# Editing a minibinder against [ribosomal protein bS18]-alanine N-acetyltransferase

The target is [ribosomal protein bS18]-alanine N-acetyltransferase from Desulfobacter sp.

Target sequence: MSNDNARNYAVRHHSPAKSKDIIGYICYRVFSDKMHILKVAVALEWRGKGIASWLINACLKRTVKIGVGAAFLEVRCSSISAVKLYLKLGFDIVEKRKNYYLNPKEDASVMTRTLKEES

Starting binder: NVDYEEVLKKLKSKEELFEYIEKRFKELYNASEEEIDEFMSFLLKAFKKFGISLTVSVALDKEGKISIKIHQ

Predicted structure:
Amino acid sequence: MSNDNARNYAVRHHSPAKSKDIIGYICYRVFSDKMHILKVAVALEWRGKGIASWLINACLKRTVKIGVGAAFLEVRCSSISAVKLYLKLGFDIVEKRKNYYLNPKEDASVMTRTLKEES
Amino acid sequence: NVDYEEVLKKLKSKEELFEYIEKRFKELYNASEEEIDEFMSFLLKAFKKFGISLTVSVALDKEGKISIKIHQ
């Protein structure tokens, strides 16, 4: 259920006129006390410039302010650069899920970070 | 200027929340980024109050502009 007219209005106000100008994006879901990072992508010619890191940090800061206590994600175990990125951002590997991914089959590393406001 | 904390206190159901969101988005046509950020903060709090997930996509373009898409 994702075709709410109110949400479509927000997309129109904040979406660029041409999607081909997009160089990076993050998709995440907030539920209960958790933020689930679903996808982070940076256009190939823009990689290595800290864009993924910036997007992730910007969204983490916003979700901390509303009282979300943890963030988590899954990555393919073979995605060494992604794993290194999340380690640098303060995530820890807490679980390995066998054959989590399909096409091709691959284990996932589950990574988490505890979130808290400084007081 | 909208008092989102007062709106949040008065909402009693998911149905009232989605009705308010639909109305408010129409009022936010051509809103500033600050106004949209305030509304996004309200949405996150409202979805937490009602136990509803919030799915957010944030995109960056080559000119450094940010666009935000919200869906359930």

Every structure and every effect on binding here is a computed prediction, not a measurement.

## Candidate 1: K62Y

K62Y likely leaves the binder on par with the reference, its best version so far, which for now is the starting design. The binder's loop residue Lys62 forms a salt bridge with the target's Asp21. Tyrosine gives that up but keeps the backbone hydrogen bond to Asp21 and the packing against Asp21 and Trp46, so the charge seems dispensable. Lysine stays.

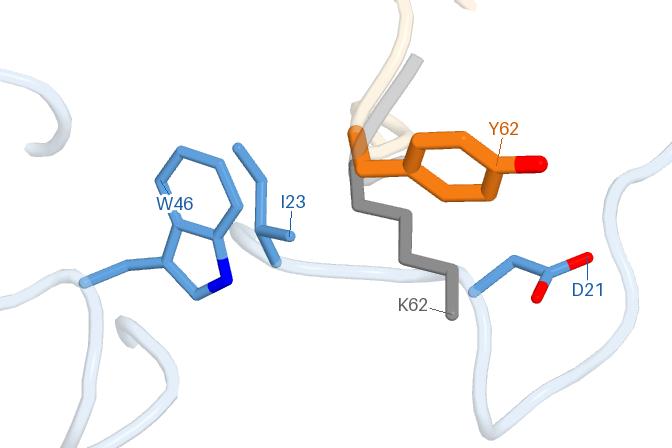
K62Y near the target's Asp21, Ile23 and Trp46, with the old side chain gray, the new one orange and target residues blue. These views use one predicted model apiece and draw its polar contacts as dashes; the text goes by what most predictions agree on, which may be fewer bonds.

## Candidate 2: V56I and L60I

With V56I and L60I, the binder is predicted to outperform the reference. Both sit on its first strand, which pairs with a target strand. Ile56 keeps valine's backbone bond and packing with the target's Tyr28. Ile60 keeps leucine's backbone bonds to the target's Ile23 and Gly24, and extends its packing from Ile23 to Gly24, Trp54 and Leu55.

Filling that hydrophobic patch may explain the gain, though neither edit is tested alone. This becomes the reference.

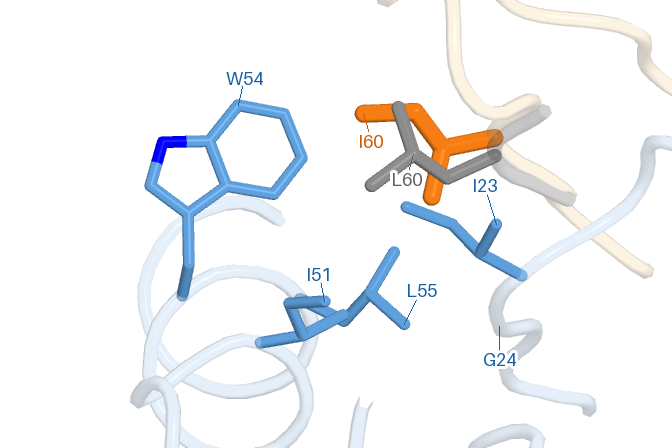
L60I among the target's Ile23, Gly24, Ile51, Trp54 and Leu55.

## Candidate 3: M40E and V58I

Under M40E and V58I, interaction with the target is expected to be strongly disfavoured. On the binder's third helix, Glu40 adds a salt bridge to methionine's packing against the target's Arg62. On the first strand, Ile58 newly reaches the target's Tyr28, Cys59 and Arg62. But the binder's Leu44, Lys45 and Ile60 all lose contact with residues of the adjacent target helix, perhaps a sign of crowding. Both edits are dropped.

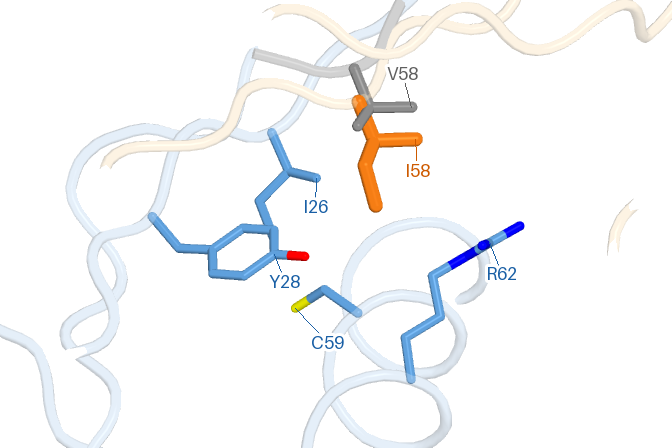
V58I with the target's Ile26, Tyr28, Cys59 and Arg62.

## Candidate 4: M40E

M40E alone likely makes a poorer binder than the reference. Glutamate trades methionine's packing against the target's Arg62 for a salt bridge, while the binder's Phe18 and Asp61 lose touch with the target's Tyr9 and Ile22. In this setting, the charge pair may not repay the lost packing. The reference stands.

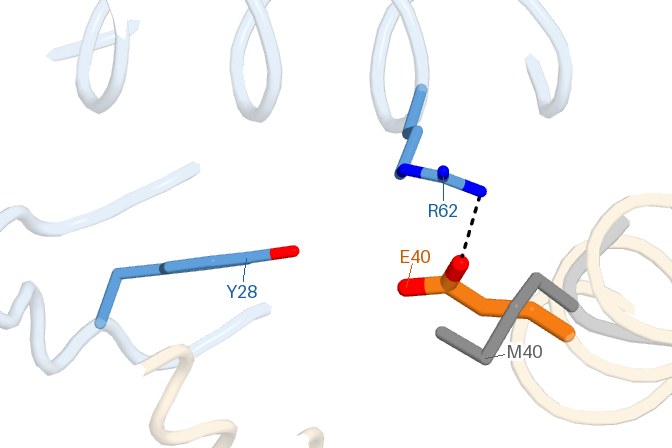
M40E beside the target's Tyr28 and Arg62, with the old binder overlaid on the new pose.

## Candidate 5: L54G and V58I

Carrying L54G and V58I, the binder underperforms the reference in the prediction. Its loop position 54 only grazes the target's Tyr28 and Arg29, before and after. Ile58 adds contact with the target's Cys59, but the binder shifts, losing the hydrogen bond from its Thr55 to Arg29 and the contact from its Ile60 to Leu55. A floppier loop or a bulkier strand could be responsible. Neither edit is kept.

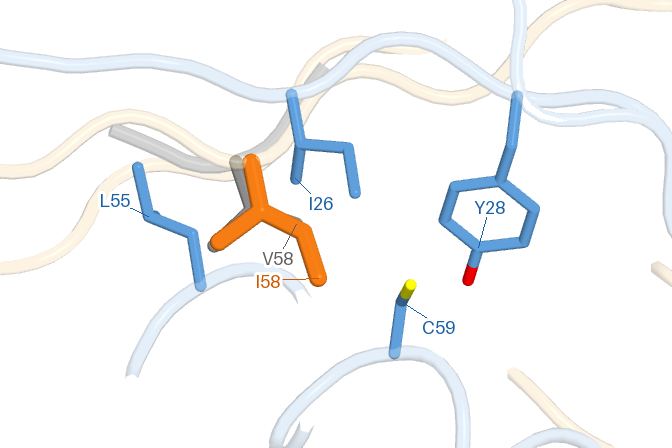
V58I near the target's Ile26, Tyr28, Leu55 and Cys59.

## Candidate 6: I68V

I68V is predicted to disfavour the interaction. On the binder's second strand, Ile68 only brushes the target's His13, and valine is similarly loose near Tyr9, Ala10 and Val11. These contacts don't explain the decline, though a smaller side chain might support the binder's own fold less well. Isoleucine stays.

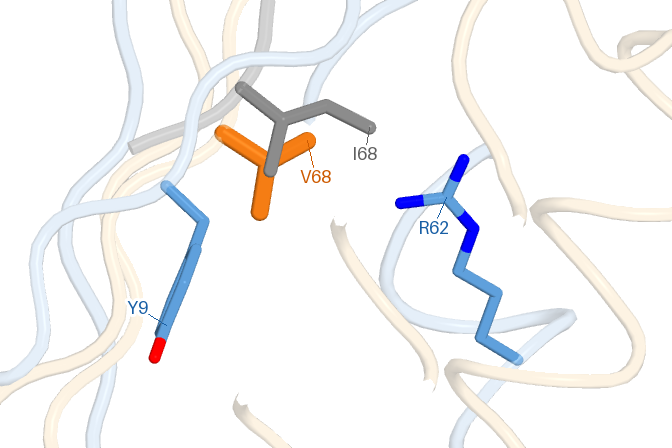
I68V with the target's Tyr9 and Arg62.

## Candidate 7: Y29L

Y29L likely gives a binder about as good as the reference. This binder loop position exchanges tyrosine's contact with the target's His14 for leucine's contact with nearby Arg12. An aromatic ring appears unnecessary here, and the reference is unchanged.

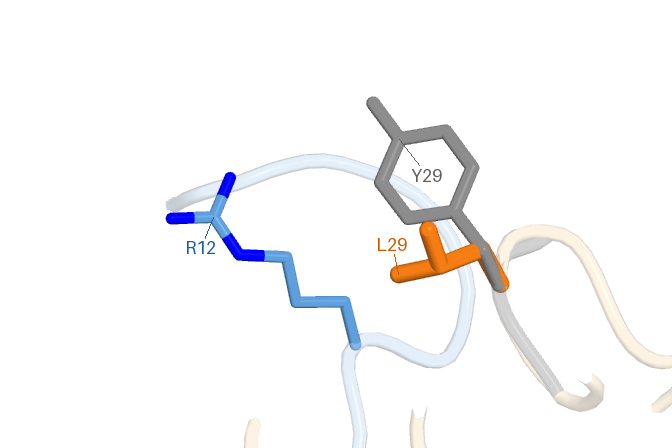
Y29L beside the target's Arg12, with the old binder overlaid on the new pose.

## Candidate 8: K45V and K62M

With K45V and K62M, the modelled binder falls short of the reference. The long side chain of Lys45, on the binder's third helix, rests against the target's Ile66, whereas valine finds no lasting partner. Met62 loses the salt bridge to the target's Asp21 but keeps the backbone bond and packing.

Since tyrosine shed that same bridge harmlessly, suspicion falls on K45V, although it is not isolated. Both lysines stay.

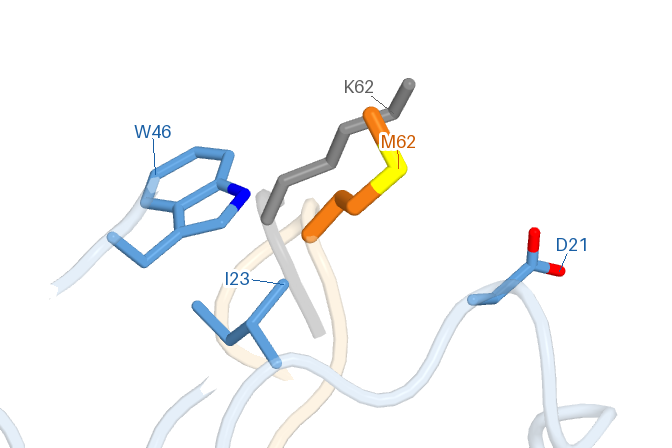
K62M near the target's Asp21, Ile23 and Trp46.

## Candidate 9: L54W and I70Y

Under L54W and I70Y, predicted binding is heavily disfavoured. The binder's loop position 54, previously in faint contact, gains a backbone hydrogen bond to the target's Val30. On the second strand, however, Ile70's packing against the target's Val11 gives way to a tyrosine that merely skims Asn8 and Tyr9. The binder's Leu44 also leaves the target's Arg62. One or both rings may fit badly, and the pair is dropped.

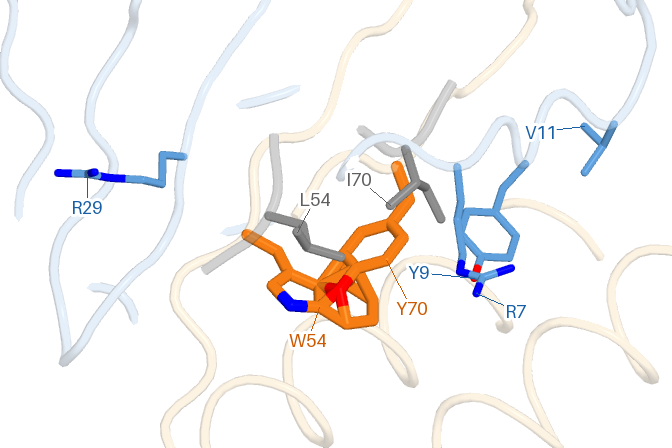
I70Y and L54W with the target's Arg7, Tyr9, Val11 and Arg29.

## Candidate 10: K65E

K65E likely weakens the binder relative to the reference. Lys65, on its second strand, lies against the target's Pro16, while glutamate hardly reaches His13 and His14. Some contacts form elsewhere, but the binder's Met40 and Leu44 lose the target's Arg62, and its Ile60 loses Trp54. Lysine's longer hydrocarbon stem may suit proline better, and it stays.

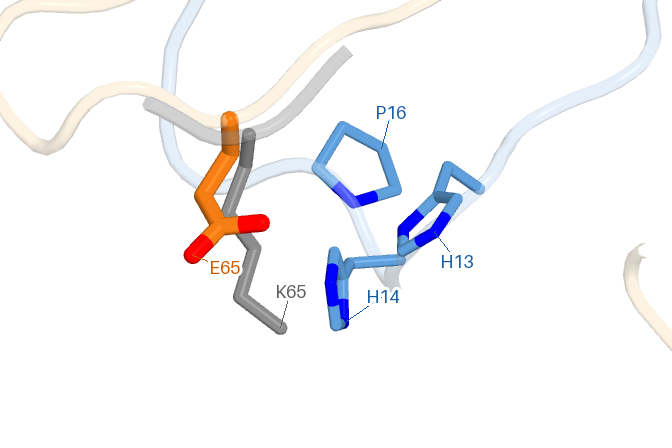
K65E near the target's His13, His14 and Pro16.

## Candidate 11: T55L and S57A

With T55L and S57A, the binder is predicted to perform far below the reference. On its first strand, Thr55 had a hydrogen bond to the target's Arg29, and Ser57 lightly touched Ile26 and Cys27. The variant cannot be placed reliably on the target, so its contacts are unknown. Both edits replace small polar side chains with nonpolar ones, but the blame can't be divided. Neither is kept.

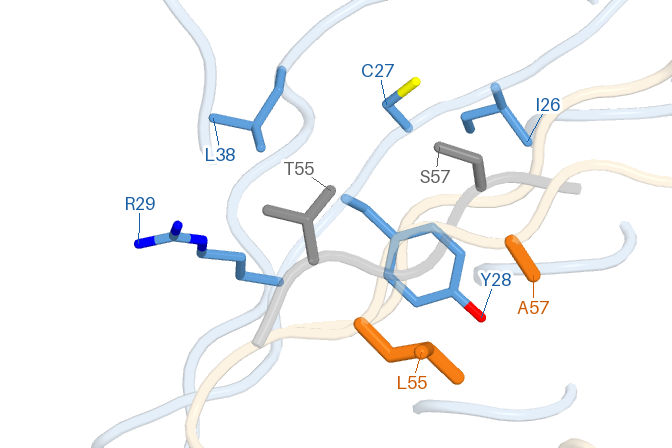
T55L and S57A overlaid on the earlier design's pose, with the target's Ile26, Cys27, Tyr28, Arg29 and Leu38.

## Candidate 12: S41T and I70W

S41T and I70W are computed to disfavour the interaction. On the binder's third helix, threonine stays as marginal to the target's Ile66 as serine was. Trp70 expands isoleucine's contact with the target's Val11 to Tyr9 and Ala10, and hydrogen-bonds to Tyr9's backbone.

Yet the binder moves, and its Met40 and Thr55 part from the target's Arg62 and Arg29. The large ring may gain local contacts at the expense of overall fit. The reference stands.

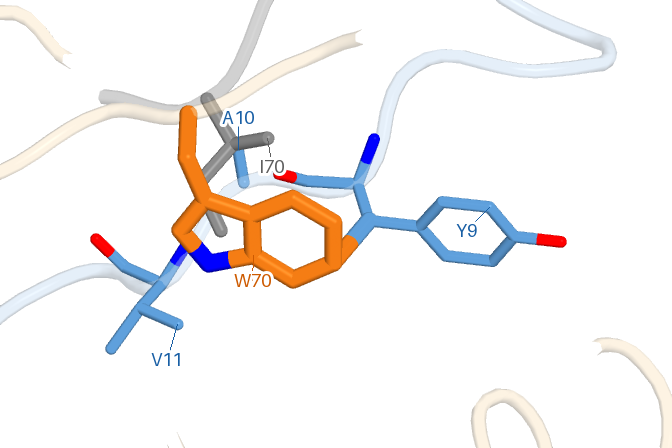
I70W against the target's Tyr9, Ala10 and Val11.

## Candidate 13: A59F

A59F is likely on par with the reference. On the binder's first strand, phenylalanine keeps alanine's contact with the target's Ile22 and adds Tyr25, while the binder's Phe18 loses the target's Tyr9. There seems to be room for a ring but no net reward, so alanine stays.

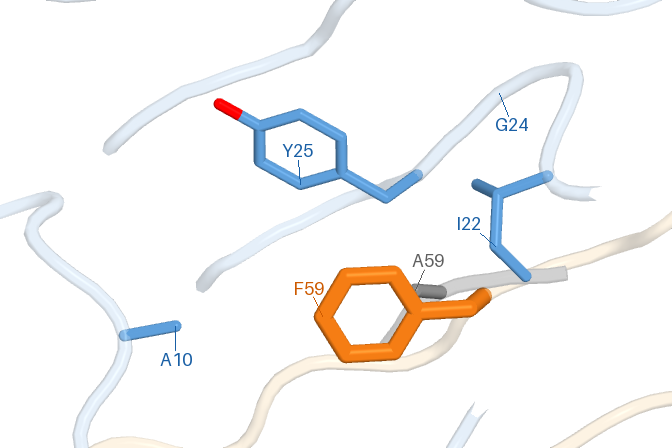
A59F among the target's Ala10, Ile22, Gly24 and Tyr25.

## Candidate 14: S41I

With S41I, the binder is expected to outperform the reference. Serine, on the binder's third helix, scarcely reaches the target's Ile66. Isoleucine settles against Arg62 and Lys65 on that same target helix. Both have long hydrocarbon stems beneath their charged tips, which plausibly suit a hydrophobic neighbour. This becomes the reference.

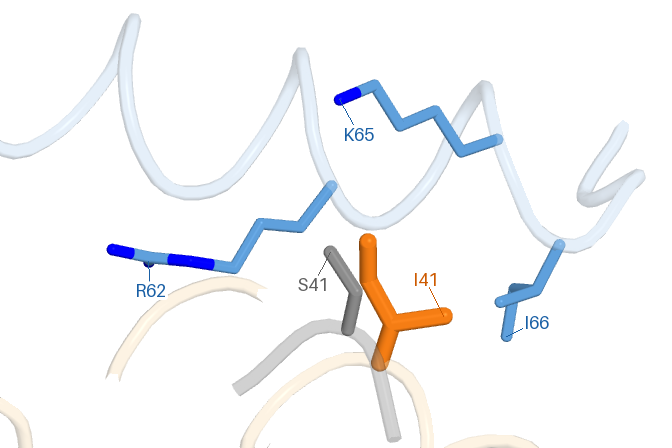
S41I beside the target's Arg62, Lys65 and Ile66.

## Candidate 15: M40E and I52V

Under M40E and I52V, the interaction is predicted to be favoured. Glu40 retains methionine's packing against the target's Arg62, adds a salt bridge to it and hydrogen-bonds to Tyr28. In a binder loop, Val52 loses isoleucine's faint touch on the target's Val30. The binder's Leu44 also gains the target's Tyr28 and Thr63.

M40E alone fared worse earlier, so context appears to matter: neighbouring Ile41, now present, or Val52 may help the glutamate fit. Both edits enter the reference.

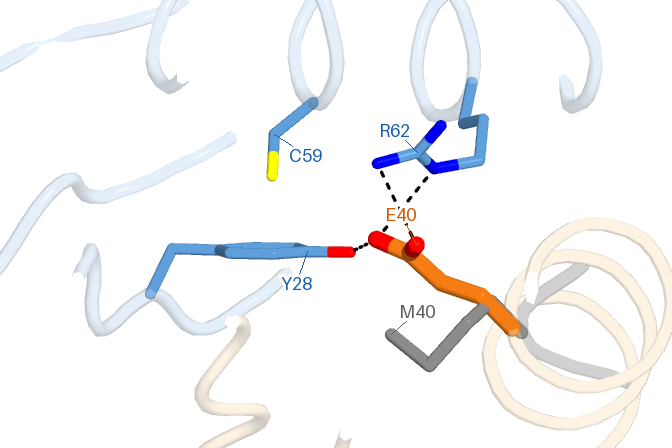
M40E with the target's Tyr28, Cys59 and Arg62.

## Candidate 16: K26M and A59E

K26M and A59E likely make a much poorer binder than the reference. Position 26, on the binder's second helix, has no stable target contact either way. Glu59 adds the target's Tyr25 to alanine's contact with Ile22, while the binder's Leu44 and Thr55 lose Tyr28 and Cys27. Phenylalanine reached Ile22 and Tyr25 without harm, so charge in this nonpolar spot is a plausible problem, though K26M may contribute. Both edits are dropped.

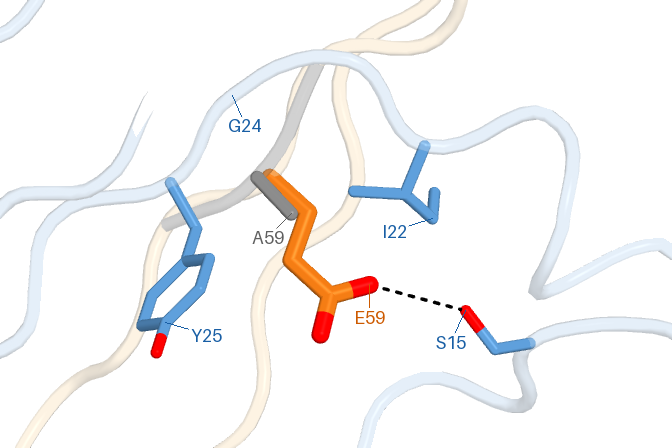
A59E near the target's Ser15, Ile22, Gly24 and Tyr25.

## Candidate 17: T55N

With T55N, the modelled binder outperforms the reference. On its first strand, asparagine keeps threonine's packing against the target's Cys27 and Leu38 but loses the hydrogen bond to Arg29. The contacts don't explain the gain, but they suggest that this bond is dispensable. The edit is carried forward.

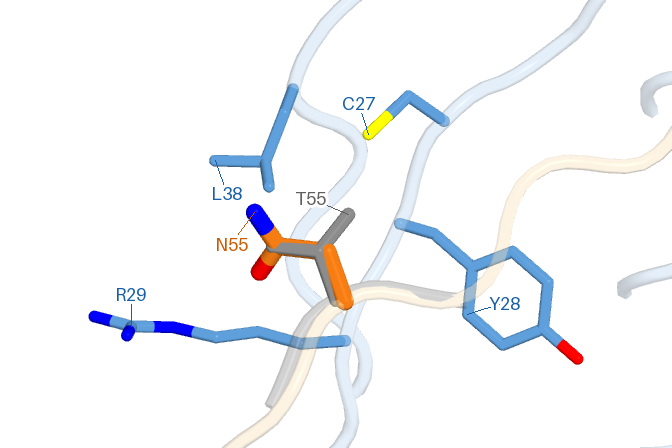
T55N among the target's Cys27, Tyr28, Arg29 and Leu38.

## Candidate 18: V58I and A59G

Under V58I and A59G, predicted binding is sharply disfavoured. Ile58 keeps the backbone bond to the target's Ile26 but loses valine's contact with Cys59. Gly59 all but surrenders alanine's packing against the target's Ile22 and Tyr25, and the binder's Lys62 loses its backbone bond to Asp21. Glycine may loosen the strand, and isoleucine may fit poorly. Neither is kept.

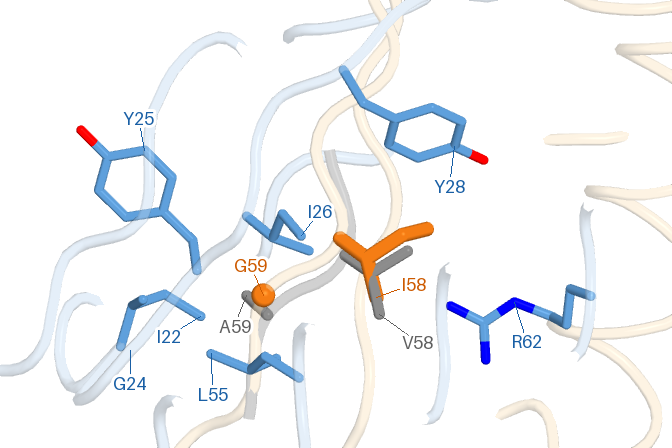
V58I and A59G with the target's Ile22, Gly24, Tyr25, Ile26, Tyr28, Leu55 and Arg62.

## The final design

Candidate 17 is the best overall, combining M40E, S41I, I52V, T55N, V56I and L60I. It is predicted to bind far better than the starting design, with a confidently modelled interface.

Final binder: NVDYEEVLKKLKSKEELFEYIEKRFKELYNASEEEIDEFEIFLLKAFKKFGVSLNISVAIDKEGKISIKIHQ

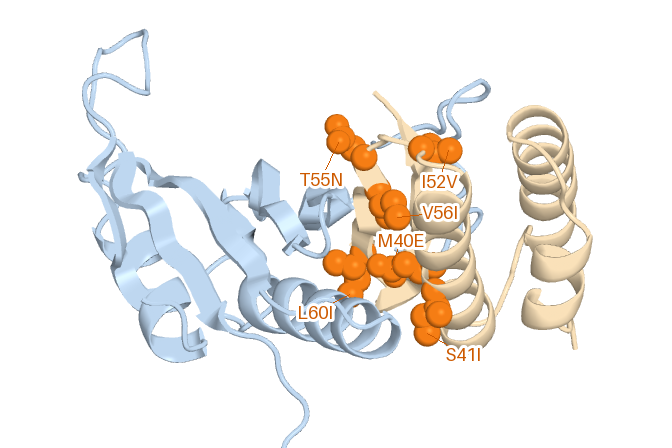
The final complex, with the target pale blue, the binder pale orange and side chains that differ from the start as orange spheres.

## What this target wants

The predictions favour a binder strand paired along the target's edge, with binder positions 56, 58, 60 and 62 making backbone bonds to the target's Tyr28, Ile26, Gly24, Ile23 and Asp21. The preferred combination has isoleucine at 56 and 60, valine at 58 and asparagine at 55. Position 59 accepts alanine or phenylalanine, and 62 does not seem to need a charge.

They also favour a binder helix covering the target's Arg62 to Ile66, with hydrophobic Ile41 and Leu44 and a long side chain at 45. The binder's Asp37 and Glu40 pair with the target's Arg62, and its Lys48 with Asp33, although Glu40 comes out ahead only alongside Ile41 and Val52.

The predictions argue against I68V and K65E, each tested alone. On the weaker evidence of paired edits, they also discourage isoleucine at 58, glycine or glutamate at 59, large rings at 54 or 70, and making both 55 and 57 nonpolar. Extra local contacts tend to pay only when the strand and helix stay well seated.